# Reading the interface between a minibinder and a pentapeptide repeat protein

The starting design is a 67-residue minibinder that rests two helices against a pentapeptide repeat-containing protein from Acidiphilium. All structures and outcomes here come from computation, with no experiment behind them.

Target sequence: MTLADVMAAMNDRRAISGEILRSIDWGDAVCEDAHFIDCQFPDTDFGAADFTGARFERCQFARCGFARTVLRDAGFEECRFTVPGDPPVGSRFAFADLRNARFRRCDWHRCGQ

Starting binder: PRKLTREEIIDAMSRLPKSEMVDFILDNSHRLTEEQKEVLNRFLSEVEEDSSEEEKRALLRRHFAEA

Structure prediction before any mutation:
């Protein structure tokens, strides 16, 4: 699945379900109100992409970067966040915009090292 | 390392902006019990970006008391 496929689904207000989203250059893509269900994001840098109002349900974020990512009003429900073991800074939210972001029943996991 | 106490969590989280709170939880997940993680999930959903340190402490204490 490519970024263009994601944008098309979003424009059609369709959820993206059961995908492993590798090797997407998110850049500063505008993904407002995007809906991801049962997706995996391995080794992903979300960059300055805009996920305002997005919903992530049962998604896994392995070694992801959210630095400067816009996550205003985003919801994370039953998601799992895994950080690299050493150094423990891989999945970083520093400078992310998390205004009104919600986290429900999320699992926060640091890789064992 | 030993598990973090309730007060250690409150002290650390209340001094952080929301984005750094998420990083704190991720970095210290091996030092948090499952109950503590659930409290922090609820706290993260309610805490406002511009909350004062005192407001964050009060909110955290409320969620810990409800656990």
């Amino acid at each position: 699945m490519t970024l263009a496929d994601v944008m098309a689904a979003m424009n059609d207000r369709r959820a993206i379900s059961g995908e492993i989203l590798r090797s997407i250059d998110w850049g500063d893509a505008v993904c407002e109100d995007a809906h991801f269900i049962d997706c995996q994001f391995p080794d992903t840098d979300f960059g300055a992409a805009d996920f305002t109002g997005a919903r992530f349900e049962r998604c896994q974020f392995a070694r992801c970067g959210f630095a400067r990512t816009v996550l205003r009003d985003a919801g994370f429900e039953e998601c799992r966040f895994t950080v690299p073991g050493d150094p423990p800074v891989g999945s970083r939210f520093a400078f992310a915009d998390l205004r009104n972001a919600r986290f429900r029943r999320c699992d926060w996991h640091r890789c064992g090292q | 390392p030993r598990k973090l106490t309730r007060e250690e969590i409150i002290d650390a989280m209340s001094r952080l902006p929301k984005s750094e709170m998420v990083d704190f939880i991720l970095d210290n997940s091996h030092r948090l019990t499952e109950e503590q993680k659930e409290v922090l999930n609820r706290f993260l959903s309610e805490v406002e970006e511009d909350s004062s340190e005192e407001e964050k402490r009060a909110l955290l204490r409320r969620h810990f008391a409800e656990a």

On the binder's helix 2, V22, I25 and L26 lie against an aromatic patch that includes the target's F81, F93 and W108. The following loop reaches the target's R110. Helix 3 adds L44 to the packing, while its K37, N41 and S45 hydrogen bond to the backbone of the target's strands. Every variant is made from, and compared with, the best design so far.

## Polar contacts along both helices

Does N41W improve complementarity with the target?

Prediction: No, binding worsens. The binder's N41 hydrogen bonds to the target's W108 and C106 backbone, packing against both residues. With tryptophan there, the complex has no reliable model. A large ring probably fits poorly where a compact amide makes close polar contacts.

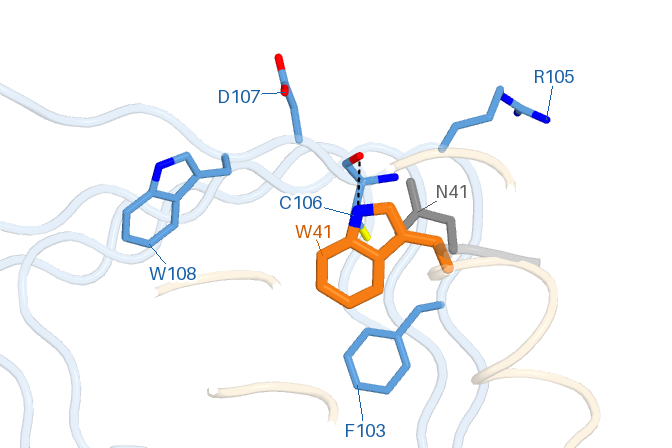
N41W beside the target's F103, C106 and W108, with the old side chain gray, the new one orange and target residues blue. Here and below, any dashes link polar atoms that lie close in one sampled model; the discussion ignores those that don't recur across predictions.

Could D27E cost the binder some of its grip?

Prediction: Yes, the grip loosens. The binder's D27 rests against P88 in a target loop. Glutamate keeps the charge and adds just one methylene, yet the variant's placement becomes uncertain. The contacts do not explain why.

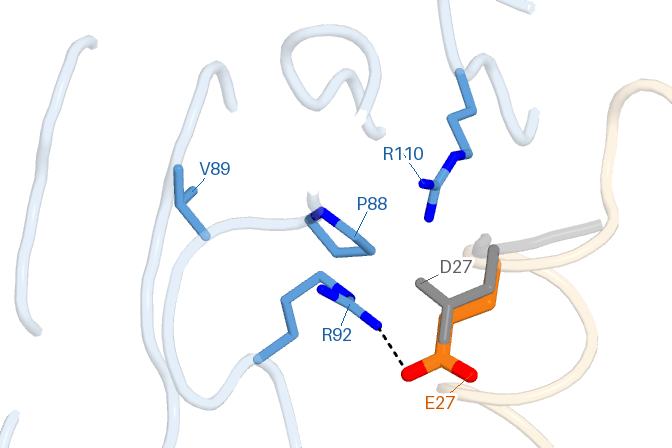
D27E with the target's P88, V89, R92 and R110.

Would D23Y/K37F make the binder worse or better?

Prediction: Much worse. The binder's D23 hydrogen bonds to the backbone of the target's F93 and A94, and K37 to that of W108. Aromatic rings are unlikely to reproduce these bonds, and no convincing complex emerges. Either edit could be responsible.

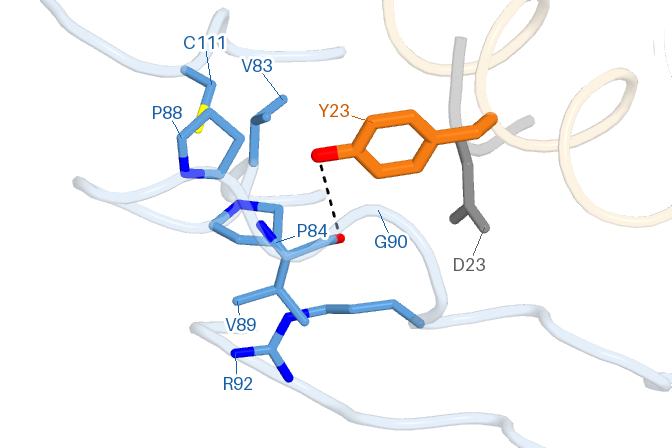
D23Y near the target's V83, P88, G90 and R92.

Will the target be bound less tightly after H30P/N41S/S45T?

Prediction: No, about equally tightly. The binder's P30 only grazes the target's R110, to which histidine hydrogen bonded. S41 keeps the bond to the target's W108 but lets go of C106, while T45 preserves serine's contacts with the target's R102 and F103. The binder's K37 also gains packing on W108. Small polar residues seem tolerated at 41 and 45, though gains and losses may cancel. The starting design stays.

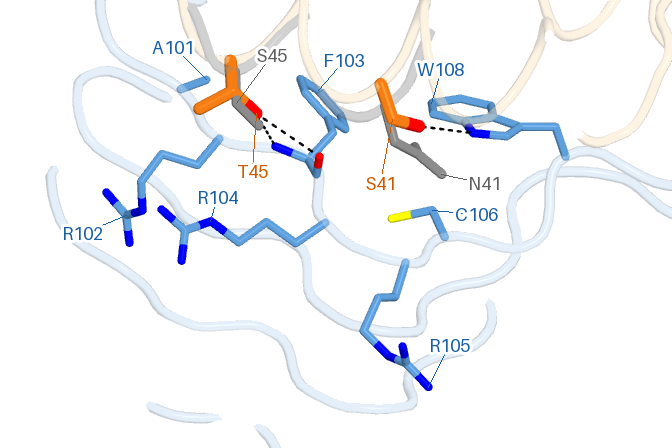
S45T and N41S along the target's R102, F103, C106 and W108.

## Helix 2 and the target's F93 region

Does V22A give a better fit to the target?

Prediction: Yes, binding improves. Alanine at binder position 22 touches the target's F93 and W108, just as valine does. Elsewhere, the binder's D23 gains a salt bridge with the target's R92, while H30 loses its hydrogen bond to the target's R110 and N41 its packing on W108. The smaller side chain may let the helix settle more comfortably against the rings. V22A is carried forward.

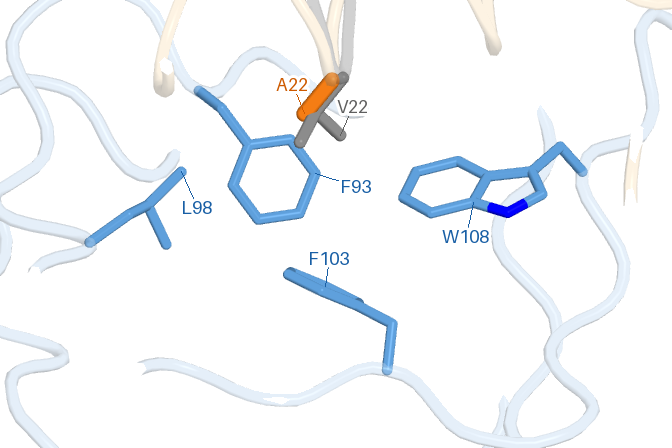
V22A facing the target's F93, L98, F103 and W108.

Could S19D/D23R weaken the binder's hold?

Prediction: Yes, the hold loosens greatly. Before the edits, the binder's S19 touches the target's A94, and D23 pairs with the target's R92 while bonding to nearby backbone. Afterward there is no dependable model. Arginine at 23 would put like charges together, a plausible cause, although the new charge at 19 may contribute.

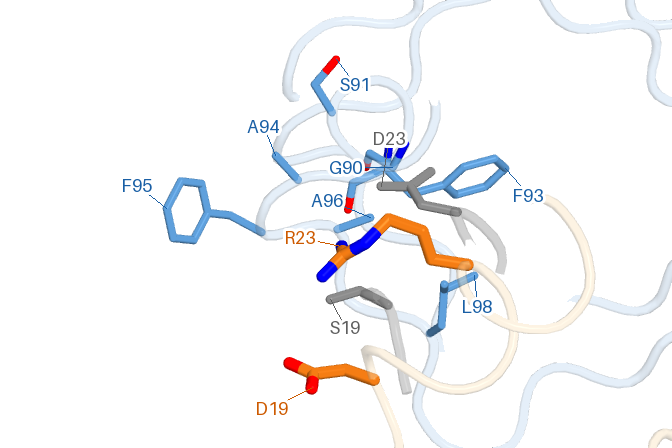
D23R and S19D near the target's S91, F93, A94 and F95.

Would D27Y/E38Q leave binding worse or better?

Prediction: Much better. In the best design so far, the binder's D27 forms a salt bridge with the target's R92. Tyrosine instead hydrogen bonds to R92 and packs against both it and the target's V83, keeping a backbone bond to the target's R110. The binder's D23 loses its own salt bridge with R92.

Binder position 38 merely brushes the target's R105, and as glutamine C106 too. The tyrosine, which offers both a broad surface and a polar tip, is therefore the likelier source of the gain, though it is not tested alone. Both edits are kept.

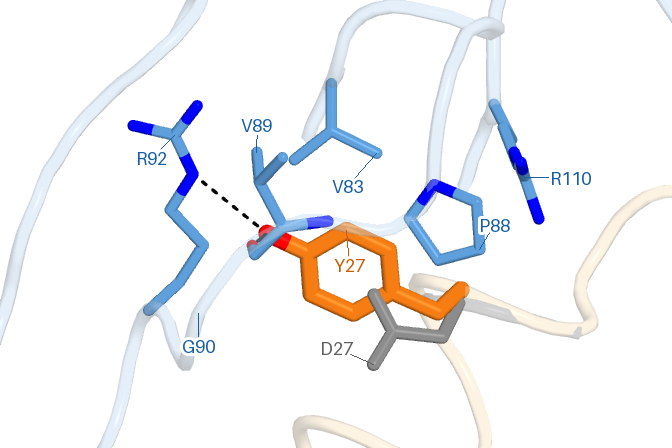
D27Y with the target's V83, V89, G90, R92 and R110.

## The aromatic patch and its polar rim

Will D23N/L26T/S45D leave the target less tightly bound?

Prediction: Yes, far less tightly. The binder's L26 spans the target's F81, T82, V83, R92 and W108, a surface that threonine is probably too short to cover. D23N removes the charge from a group bonding to the target's S91 and neighboring backbone, and S45D puts a charge beside the target's F103 backbone. The variant cannot be placed with confidence, and the three effects cannot be separated.

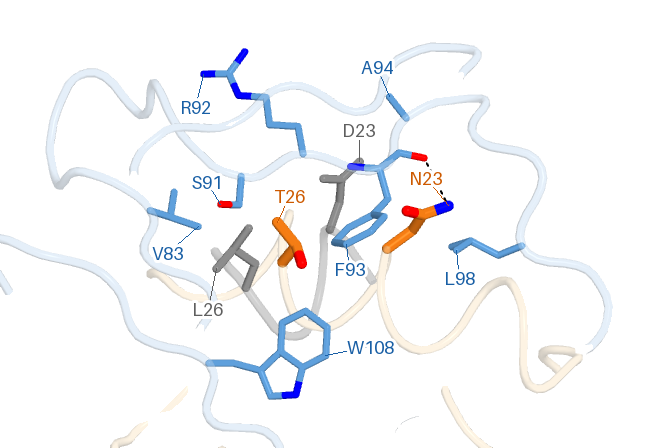
L26T and D23N among the target's V83, S91, R92, F93 and W108.

Does K18Y/K37M make the surfaces more complementary?

Prediction: No, binding worsens sharply. The binder's K18 hydrogen bonds to the backbone of the target's L98. K37 bonds to the target's W108 backbone and now forms a salt bridge with its D107. Both edits remove a charged amino group at the end of a flexible chain, which may be why no trustworthy pose results.

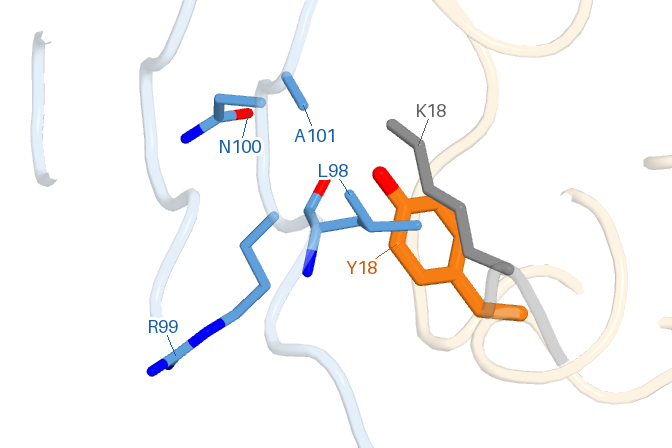
K18Y, with the variant laid onto the earlier design's pose, beside the target's L98, R99, N100 and A101.

Could S19M/D23E/S45Q cost the binder some grip?

Prediction: Yes, a great deal. The binder's S19 touches the target's F93, D23 bonds to the target's S91 and the backbone of R92 and F93, and S45 bonds to the target's F103 backbone. Each replacement is longer, and the complex becomes uncertain. These close contacts may leave little spare room, but no single edit can be blamed.

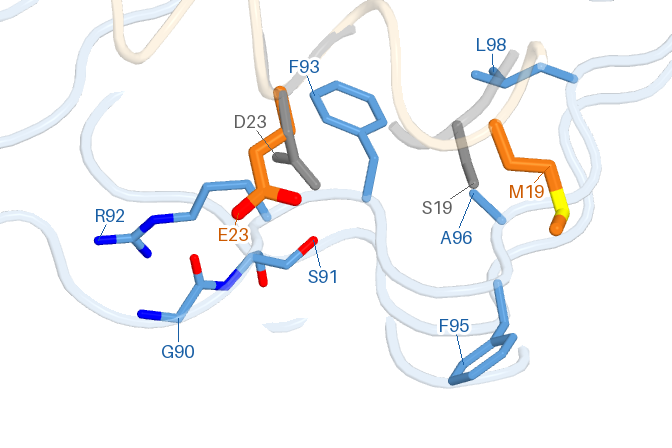
D23E and S19M, overlaid on the earlier design's pose, near the target's S91, R92, F93 and F95.

## Around the target's W108

Would K37R make the binder worse or better?

Prediction: Much worse. Arginine at binder position 37 keeps the positive charge but loses both the salt bridge with the target's D107 and the bond to its W108 backbone, leaving only a glancing touch on W108. Lysine's reach and compact tip appear to matter, which would also fit the variants carrying phenylalanine or methionine here.

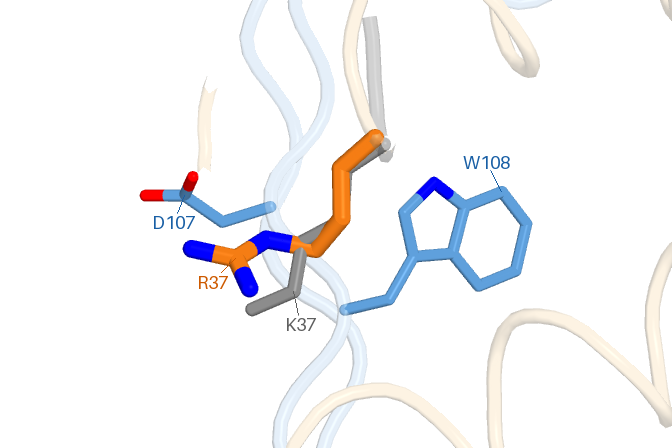
K37R next to the target's D107 and W108.

Will the target be held less tightly after A22D/S29N?

Prediction: Yes, much less tightly. The binder's A22 sits against the target's F93 and W108, where burying a carboxylate should be costly. S29 packs against the target's W108 and H109 and bonds to its R110 backbone, a fit that asparagine could disturb. Without a credible model of the variant, both remain suspects.

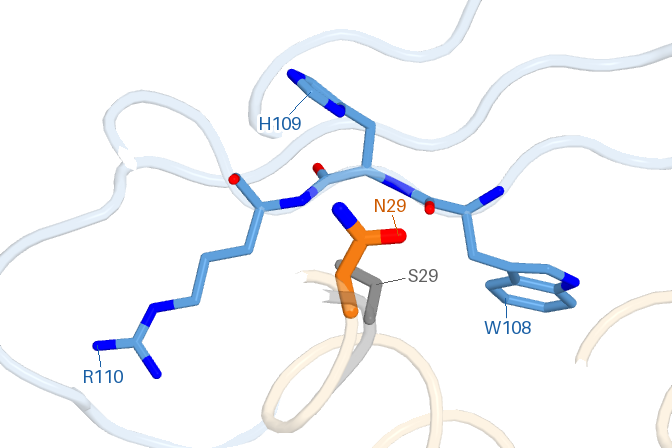
S29N, superimposed on the earlier design's pose, with the target's W108, H109 and R110.

Does K18A/L44I improve the match with the target?

Prediction: No, binding worsens considerably. Alanine at binder position 18 cannot make lysine's bond to the target's L98 backbone. The binder's L44 packs on the target's F103 and W108, and isoleucine, branching closer to the backbone, may meet those rings less well. The variant has no well-defined pose, and either edit could account for that.

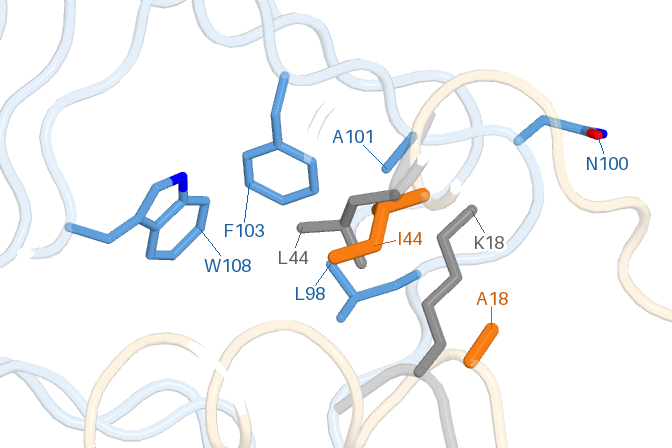
L44I and K18A with the target's L98, A101, F103 and W108.

## The binder's loops and the F93 contact

Could P17L/F43Y/E49V loosen the binder's grip?

Prediction: No, the grip tightens. Binder positions 17 and 43 make no lasting target contact before or after. V49 packs against the target's R99, which glutamate scarcely reaches in the preceding design, while the binder's N41 loses packing on the target's F103. Valine may suit the hydrocarbon stretch of the arginine, but the other edits could act through the binder's own shape. All three are carried forward.

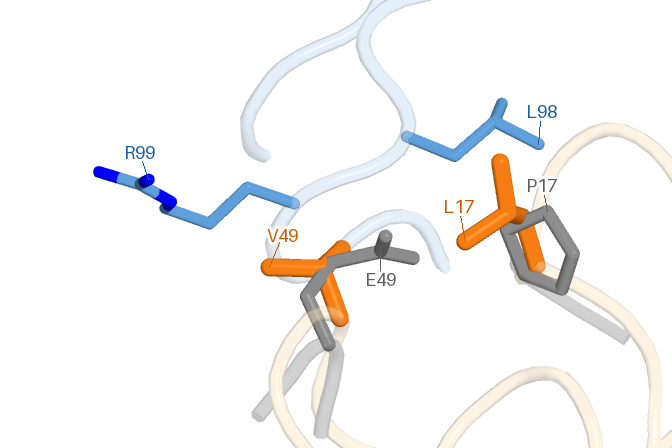
E49V and P17L shown with the target's L98 and R99.

Would S29N alone make binding worse or better?

Prediction: Much worse. The binder's S29 now hydrogen bonds to the target's backbone at both W108 and R110. Asparagine keeps the first bond but only packs against R110. The binder's K37 also loses its bond to W108, and L26 its contact with the target's T82. The larger side chain seems to nudge its neighbors out of position, and may have contributed to the A22D/S29N result.

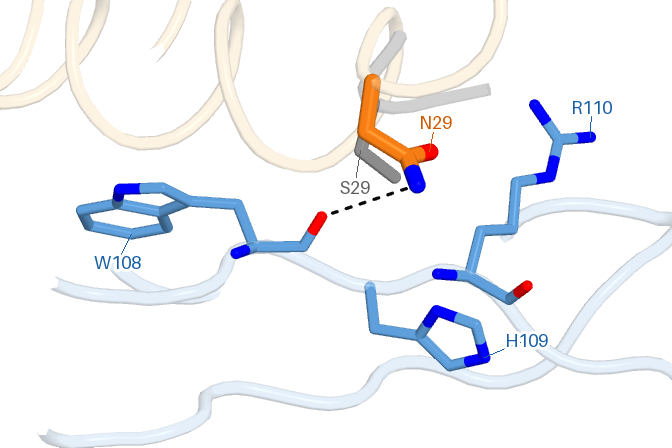
S29N against the target's W108, H109 and R110.

Will K18Y/A22D/H30E leave the target bound less tightly?

Prediction: Yes, far less tightly. The edits replace the binder's lysine bonded to the target's L98, its alanine against the target's F93, and its histidine resting on the target's R110 and Q113. No reliable complex is found. K18Y and A22D have each appeared in another unfavorable combination, so little can be concluded about H30E.

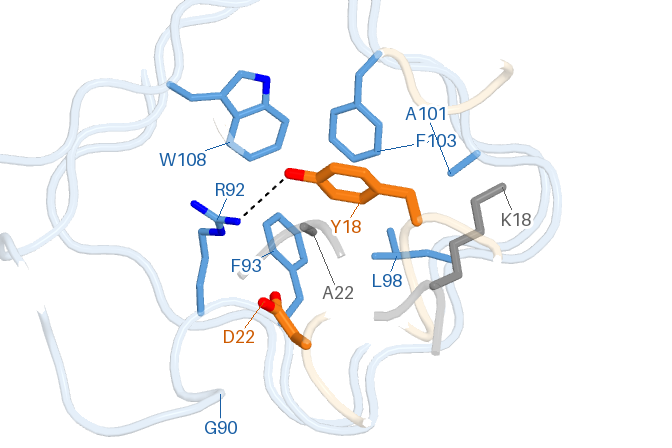
K18Y and A22D near the target's F93, L98, A101 and W108.

Does A22I improve complementarity at the interface?

Prediction: No, binding worsens greatly. The binder's A22 now touches only the target's F93, whereas isoleucine also reaches L98, F103 and W108. However, the binder's D23 loses its packing and backbone bond with the target's F93, and L26 loses contact with the target's T82. Extra bulk probably props the helix away from the surface, consistent with alanine also outperforming valine.

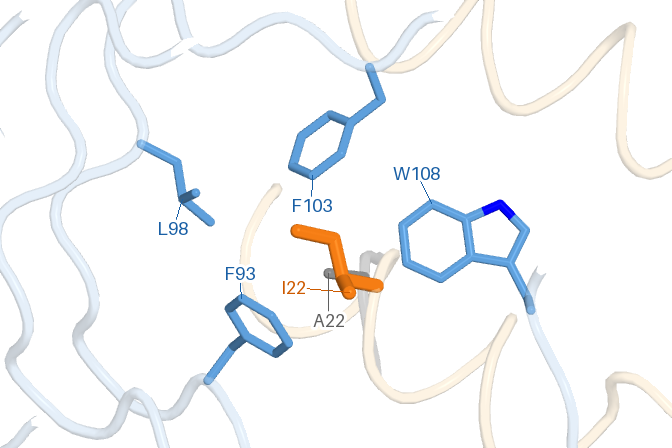
A22I among the target's F93, L98, F103 and W108.

## What this target wants from a binder

The best design overall carries P17L/V22A/D27Y/E38Q/F43Y/E49V. Its interface is modelled with confidence, and it is predicted to bind far better than the starting design.

Final binder: PRKLTREEIIDAMSRLLKSEMADFILYNSHRLTEEQKQVLNRYLSEVEVDSSEEEKRALLRRHFAEA

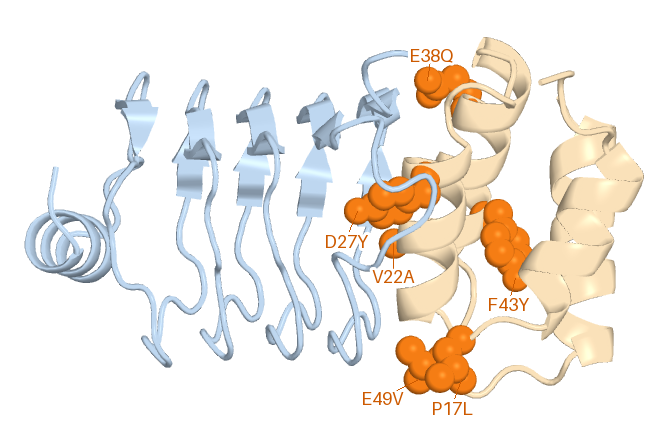
The whole final complex, with the target pale blue, the binder pale orange and side chains that differ from the start as orange spheres.

The predictions favor a binder that covers the target's aromatic patch with I25, L26 and L44 while keeping position 22 as small as alanine. At binder position 27 they favor tyrosine, lying across the target's V83 and R92. Valine at 49, against the target's R99, belongs to a favorable set of edits, though its own share is unknown.

Around that core, the predictions favor precisely sized polar side chains that reach the target's backbone. The clearest cases are the binder's S29 and K37, the latter also pairing with the target's D107. Binder positions 41 and 45 appear to suit small, neutral polar residues. K18 and D23 look worth keeping, although they, like L26 and L44, are only changed in combination.

The predictions argue against bulk at binder positions 22, 29 and 41, and probably against a charge at 22. They also warn against trusting conservative swaps: D27E and K37R both preserve charge, and both are predicted to weaken binding.